The target was septicolysin, a bacterial protein, represented by this sequence: MKLAEALVQRKAVKEKLERLKQRLCDNAKVQEGDRPNEDPTVLLREVDSTLTELETLTVRINRTNIATAMPDGSGTLMEAIARRDMLNLKRAILESVIDGAGPPRERWVMTRSEIKWRPTVDVAQVQKEIDALAKAYRELDTQIQAVNWTAELAE

The site was a largely helical surface formed mainly by stretches near its two termini. The starting design was a 92-residue helical minibinder: FRELLRRYSGDPARFFEVFRREFRRQGERLREAIARGDEEGIREPLAIQKEMVESILALMRRAARRPDGEEFAEEARRGLSEAMREVLGDNQ

Folding the sequences together gives this model.
């Protein structure tokens, strides 16, 4: 089985668990004299079975991420995923910095006449860095996705 | 899907809109098959998604060789990333 096939199945199994949770919540109590529409004991067994499936997929995916080398020799798939996620986190941080460096968002009136604000960072340079981070994220994500669809799922 | 590549190659944004929509549709078929325990029903949508990804990656490699190919490659990277997040989730 390919790694990407396991990733799709893991997401679908998580969605199945969410539906089972909702069915359990819907059947956790009834009006006196009624019976639940579905037997909660049966639903709980299905939850346990589904959790075992999810655990197996999660362990195998994590083992595959550690064991798989990136084709460019930069390291493991796990390390590439972490680096991609940090590129996006840095981009998000810098976008927040630009929002904070702009003119104050007027709440009303009291600050307009006597307080002046100026940025303490080069906004144009930070925006250029944001654009570079977004591009680097997409380039690395494409490499990760190529590996996801070609790597074999480990035991 | 190859016919869609040919038809929309001059309009990258529309092509990748169609790609994302079709990829999502196959993802929905796959989720339904898993939910009902239909192992046979998993095979076709997964094979289609795999072919779609392989085709996009090949097209991006061809585009990277052209002087004017970077705009297409960037649009393809964006489209692929969005499609994968939607189907695989955010953590892979």
């Amino acid at each position: 089985m390919k790694l990407a096939e396991a990733l799709v199945q893991r997401k679908a199994v998580k969605e199945k668990l969410e539906r089972l949770k909702q069915r359990l919540c819907d059947n956790a109590k009834v009006q006196e004299g009624d019976r639940p529409n579905e037997d909660p004991t049966v639903l709980l067994r299905e939850v346990d079975s589904t959790l075992t499936e999810l655990e197996t997929l999660t362990v195998r995916i994590n083992r595959t991420n550690i064991a798989t080398a990136m084709p460019d020799g930069s390291g493991t798939l796990m390390e590439a995923i972490a680096r991609r996620d940090m590129l996006n986190l840095k981009r998000a941080i810098l976008e927040s910095v630009i929002d904070g460096a702009g003119p104050p968002r007027e709440r009303w009136v009291m600050t307009r006449s006597e307080i002046k604000w100026r940025p303490t960072v080069d906004v144009a340079q930070v925006q250029k860095e944001i654009d570079a981070l977004a591009k680097a994220y997409r380039e690395l994500d494409t490499q990760i996705q190529a590996v996801n669809w070609t790597a074999e799922l480990a035991e | 899907f190859r016919e869609l590549l040919r038809r929309y190659s001059g309009d990258p944004a529309r092509f990748f809109e169609v790609f994302r929509r079709e990829f999502r549709r196959q993802g929905e078929r796959l989720r339904e098959a898993i939910a009902r325990g239909d192992e046979e029903g998993i095979r076709e949508p997964l094979a289609i998604q795999k072919e779609m990804v392989e085709s996009i990656l090949a097209l991006m490699r061809r585009a990277a060789r052209r002087p004017d190919g970077e705009e297409f490659a960037e649009e393809a990277r964006r489209g692929l990333s969005e499609a994968m997040r939607e189907v695989l989730g955010d953590n892979q």

All structures and binding effects were model predictions, and experiments might show otherwise.

Target L7, V8 and W149 offered nonpolar surface, flanked by charged residues such as K135, R138, E139 and D141. Each variant carried mutations in the binder and was compared with the current lead, initially the starting design.

The binding outlook for L30I with S81T was likely positive. In helix 2, I30 packed against target V8 as leucine had, and in helix 4, T81 kept the hydrogen bond to target D141. Binder L46 and Q92 gained contacts with target V8 and I81, respectively. The β-branched side chains may have adjusted the fit, although their contributions were not separated here. This variant became the current lead.

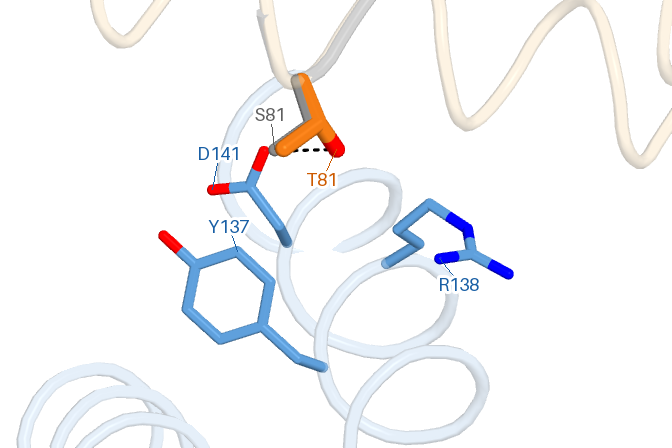
S81T near target Y137, R138 and D141, with the old side chain gray, the new one orange and target residues blue. Each close-up shows one of several predicted models, with close polar atoms joined by dashes; the text follows the consensus of the predictions, so the two can differ.

Introducing V53Y into helix 3 left predicted affinity about unchanged. Valine had touched target W149; tyrosine also reached Q145 and A146 and hydrogen-bonded to the T142 backbone. Losses elsewhere, including binder L57 against target A146, may have offset this, and the mutation was not retained.

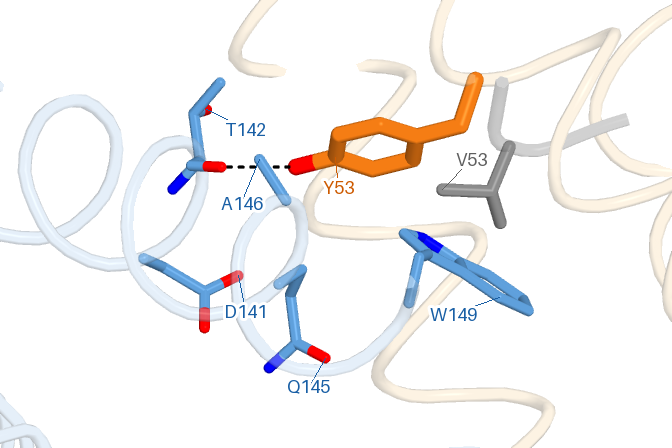
V53Y with target D141, T142, Q145, A146 and W149.

In terms of predicted binding, R31D with Q92I was far inferior to the current lead. The helix 2 charge reversal exchanged a salt bridge to target E15 for one to K11. At the binder's C-terminus, isoleucine lacked glutamine's hydrogen bonds to target N65 and N148 and its packing on L7 and I81, making only a backbone hydrogen bond to R10. The pose shifted, and either mutation could have been responsible.

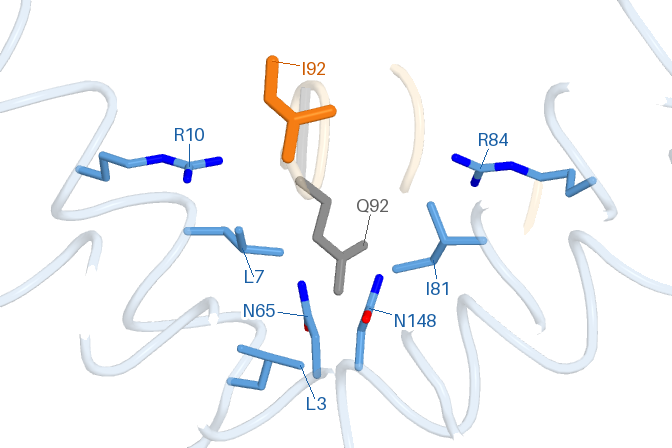
Q92I with target L3, L7, R10, N65, I81, R84 and N148.

For L46Y, R77W and R85L together, the result was likely worse binding. In helix 3, Y46 gave up target V8 but reached K2, A4 and W149. In helix 4, W77 packed on target Y137 and R138 and hydrogen-bonded to D141, whereas L85 lost arginine's hydrogen bond to Y137. The salt bridge from binder E74 to target R138 also disappeared. These mixed changes did not identify a single cause.

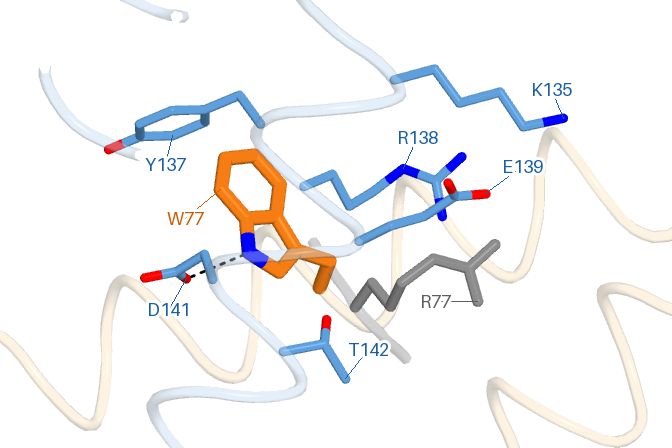
R77W with target K135, Y137, R138, E139, D141 and T142.

For V53K with M84L, predicted binding was far lower, and no reliable pose emerged. Both original residues had packed against target W149, with M84 also touching Q145. A charge in this nonpolar cluster was plausibly costly, but the altered shape of leucine could also have contributed.

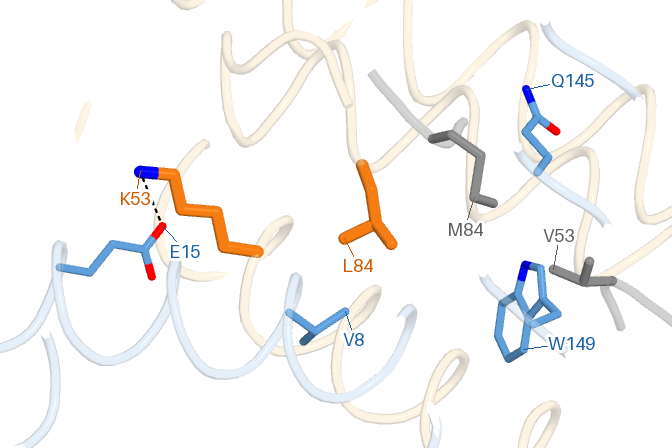
M84L and V53K with target V8, E15, Q145 and W149.

With R77H in place, predicted binding rose. Arginine had packed along target R138, E139 and T142, close to the like charge of K135. Histidine packed on Y137, R138 and D141 and hydrogen-bonded to D141, and the pose shifted. A compact, mostly neutral ring presumably relieved repulsion while supplying a polar partner. R77H was carried into the current lead.

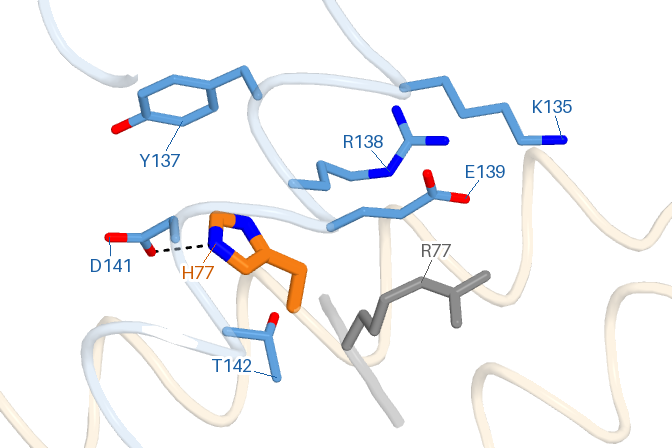
R77H with target K135, Y137, R138, E139, D141 and T142.

The outlook for I30R, E70D and N91F was strongly negative, with no dependable model of the complex. Binder I30 had packed on target V8, E70 had formed salt bridges with K135 and R138, and N91 had hydrogen-bonded to Q145. Adding charge at a nonpolar contact, shortening the acid or removing the amide could each have been harmful.

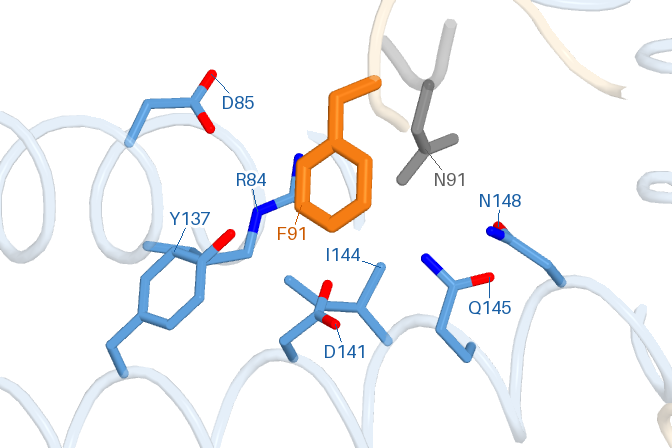
N91F with target R84, D85, Y137, D141, I144, Q145 and N148.

Introducing I30L, M60K and H77Q sharply decreased predicted affinity. L30 still contacted target V8, while K60, in helix 3, traded packing on T142 for a salt bridge to E139. Q77 packed only on target E139, losing histidine's contacts, including the bond to D141. The new salt bridge apparently did not compensate for the accompanying losses.

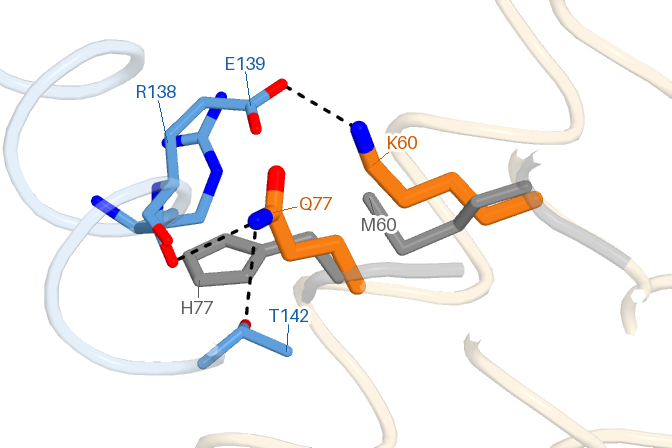
H77Q and M60K with target R138, E139 and T142, the old binder overlaid on the new pose.

E74M with Q92M presumably made the binder far inferior to the current lead. M74, in helix 4, packed on target R138 as glutamate had. M92 kept a backbone hydrogen bond to target R84 and packed on L7 and N148, but lost the bond to N65. Together with the Q92I variant, this suggested a role for the terminal amide, although neither mutation at this position was tested alone.

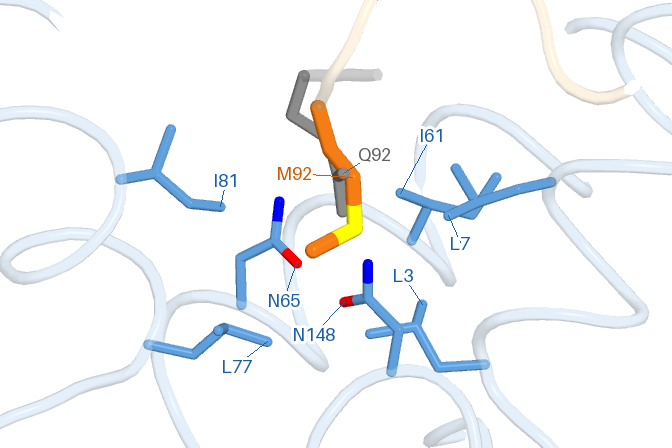
Q92M with target L3, L7, I61, N65, L77, I81 and N148.

L46Y with E70L likely gave much worse binding. Tyrosine added target A4 and E5 to leucine's contacts with K2 and W149. L70 only grazed target R138, forfeiting the salt bridges to it and K135, and binder Q49 lost its hydrogen bond to target W149. Either the lost charge pairing or the bulkier ring might have accounted for the decline.

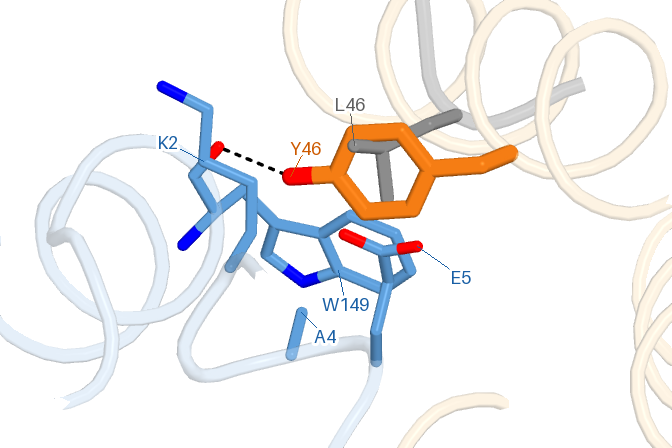
L46Y with target K2, A4, E5 and W149.

For E74K with L88E, modelled binding was much lower. K74 still packed on target R138, but brought a like charge to it. Near the end of helix 4, E88 lost leucine's contacts with target A4 and W149 and placed a carboxylate against nonpolar L7 and V8. The pose shifted, and both charges were plausible liabilities.

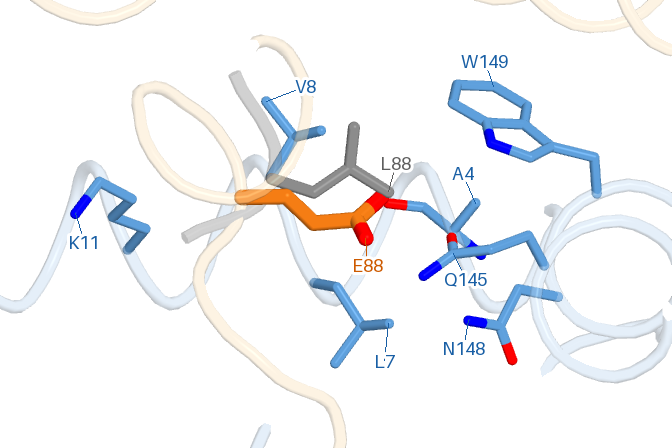
L88E with target A4, L7, V8, K11, Q145, N148 and W149.

With L80R in place, predicted binding fell steeply, and the binder could not be placed with confidence. Leucine had packed from helix 4 against target T142, in a space that probably could not accommodate a long, charged side chain.

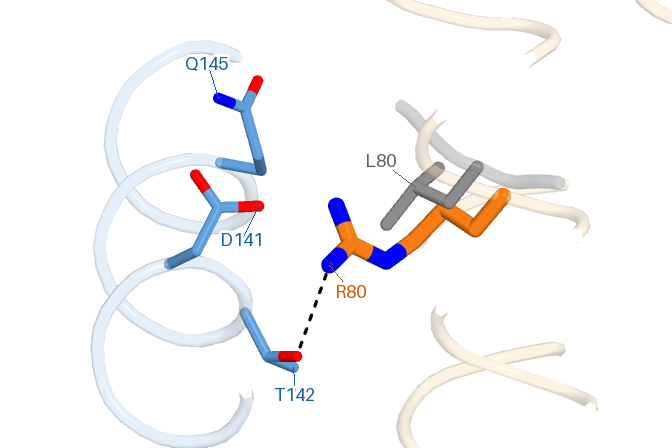
L80R with target D141, T142 and Q145.

The binding outlook for L88V was likely neutral. The smaller valine kept target L7 and gained V8, but no longer reached A4 or W149, while binder K50 and V53 gained contacts with target T150 and Q145. These changes appeared to balance, and the current lead was unchanged.

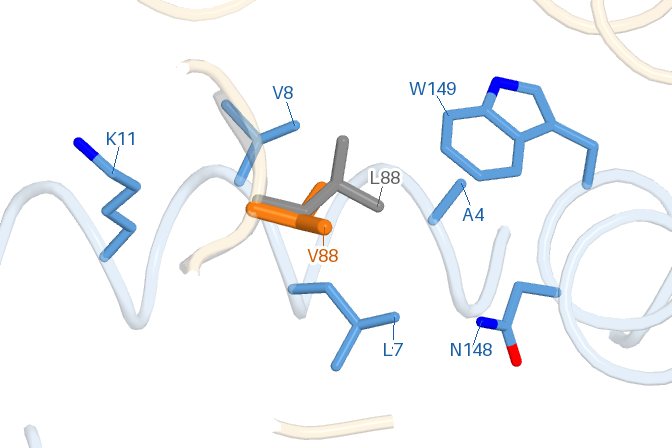
L88V with target A4, L7, V8, K11, N148 and W149.

Introducing L46I and V87A greatly decreased predicted affinity. I46 packed on target E5 instead of K2 and W149, and binder Q49 again lost its bond to W149. In helix 4, A87 only brushed the target, as valine had. Reduced coverage of the tryptophan was a possible cause, although an effect of alanine could not be excluded.

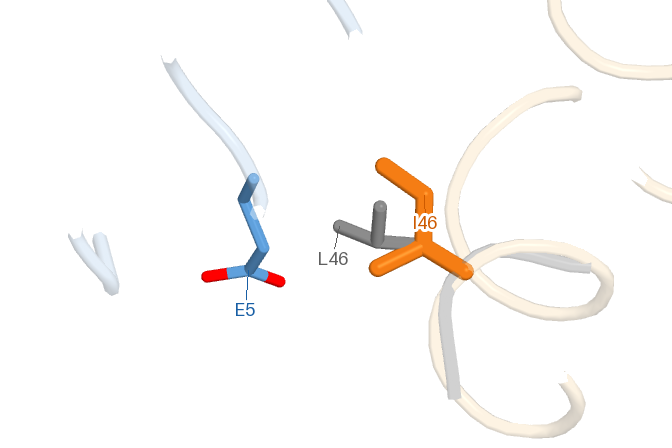
L46I with target E5, the old binder overlaid on the new pose.

In terms of predicted binding, the reversion T81S was inferior to the current lead. Both residues made only marginal contact with target D141, so direct contacts did not explain the difference. Binder L88 lost target A4 and N91 lost its bond to target Q145, suggesting that threonine's methyl group helped position the end of helix 4.

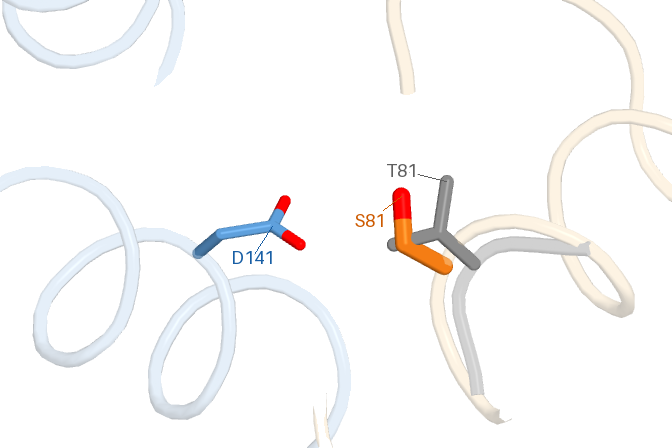
T81S with target D141.

V53I, E74F and L88V together likely gave better binding. Each kept its predecessor's partners on the target: A146 and W149 for I53, R138 for F74, and A4, L7 and W149 for V88. Binder H77 gained a hydrogen bond to target T142. Isoleucine may have filled its space better, and an aromatic ring can pair favorably with arginine. L88V alone had been about neutral, pointing to the other mutations or the combination. All three entered the current lead.

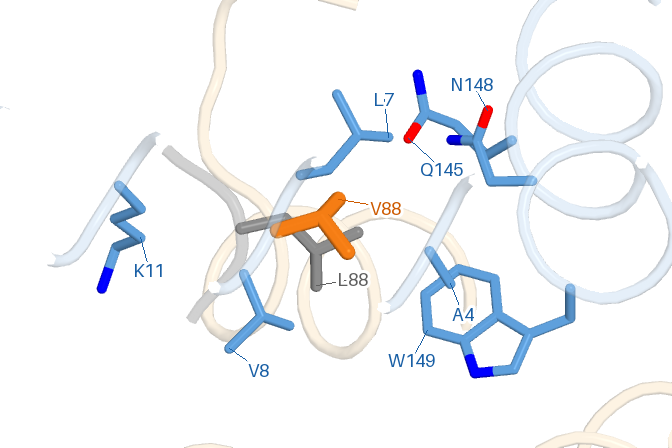
L88V with target A4, L7, V8, K11, Q145, N148 and W149.

For V88M, predicted binding was far lower. Methionine retained target A4, L7 and W149 and added V8, but binder I34, I42 and L46 lost their packing on target V8, E5 and K2, respectively. The long, unbranched side chain may have displaced neighboring helices in a way that valine and leucine had not.

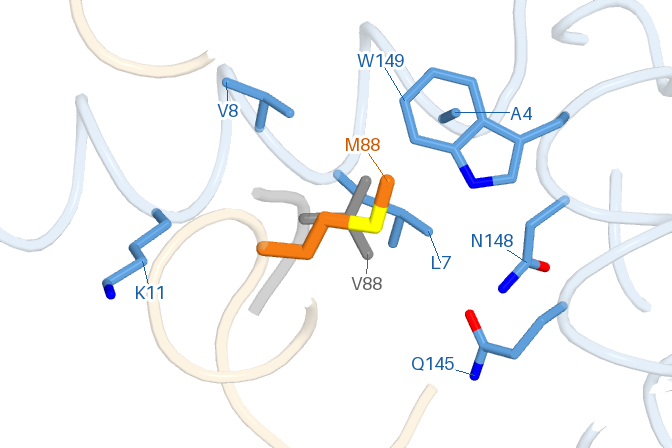
V88M with target A4, L7, V8, K11, Q145, N148 and W149.

With Q49K and F74N in place, expected binding fell sharply, leaving no credible pose. In helix 3, Q49 had both packed on and hydrogen-bonded to target W149, while F74 had lain against target R138. Lysine cannot accept a hydrogen bond and asparagine offers little packing surface, so either loss could have mattered.

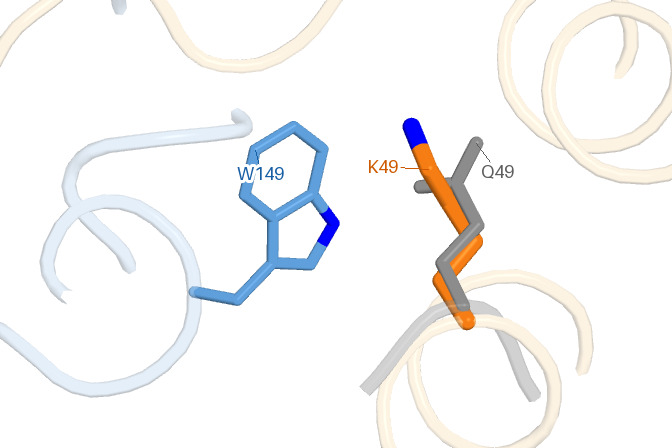
Q49K with target W149, the variant overlaid on the earlier design's pose.

The best design carried L30I, V53I, E74F, R77H, S81T and L88V. It had a confidently modelled interface and far better predicted binding than the start: FRELLRRYSGDPARFFEVFRREFRRQGERIREAIARGDEEGIREPLAIQKEMIESILALMRRAARRPDGEEFAFEAHRGLTEAMREVVGDNQ

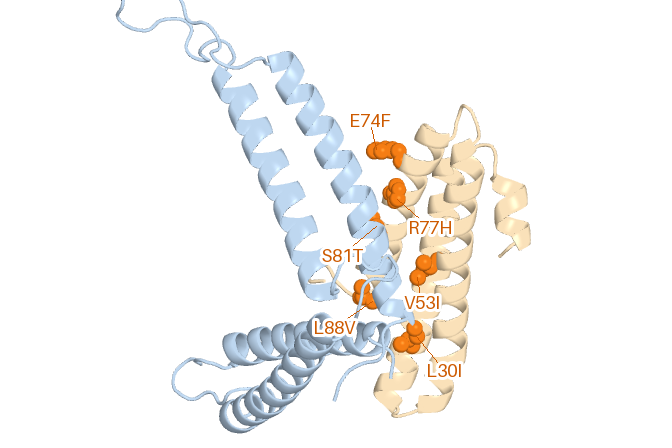
The final complex, with the target pale blue, the binder pale orange and side chains differing from the start as orange spheres.

Overall, the predictions favored nonpolar enclosure of target W149 by binder F23, L46, I53, M84 and V88, with Q49 supplying a hydrogen bond. Target L7 and V8 suited branched aliphatic residues: valine or leucine at binder position 88, and isoleucine at 30 and 34. Along target R138 to T142, the favored binder residues were histidine at 77, leucine at 80 and threonine at 81, with phenylalanine at 74 supported only in combination. The best design also kept binder R31 paired with target E15, and Q92 bonded to target N65 and N148.

The clearest substitutions to avoid were arginine at binder position 80 and methionine at 88. Combined mutations also argued, less directly, against charges at nonpolar positions 30, 53, 60 and 88, and against replacing L46 or Q92. Additional contacts alone did not ensure better predicted binding; the favored side chains generally fitted the existing interface without adding charge.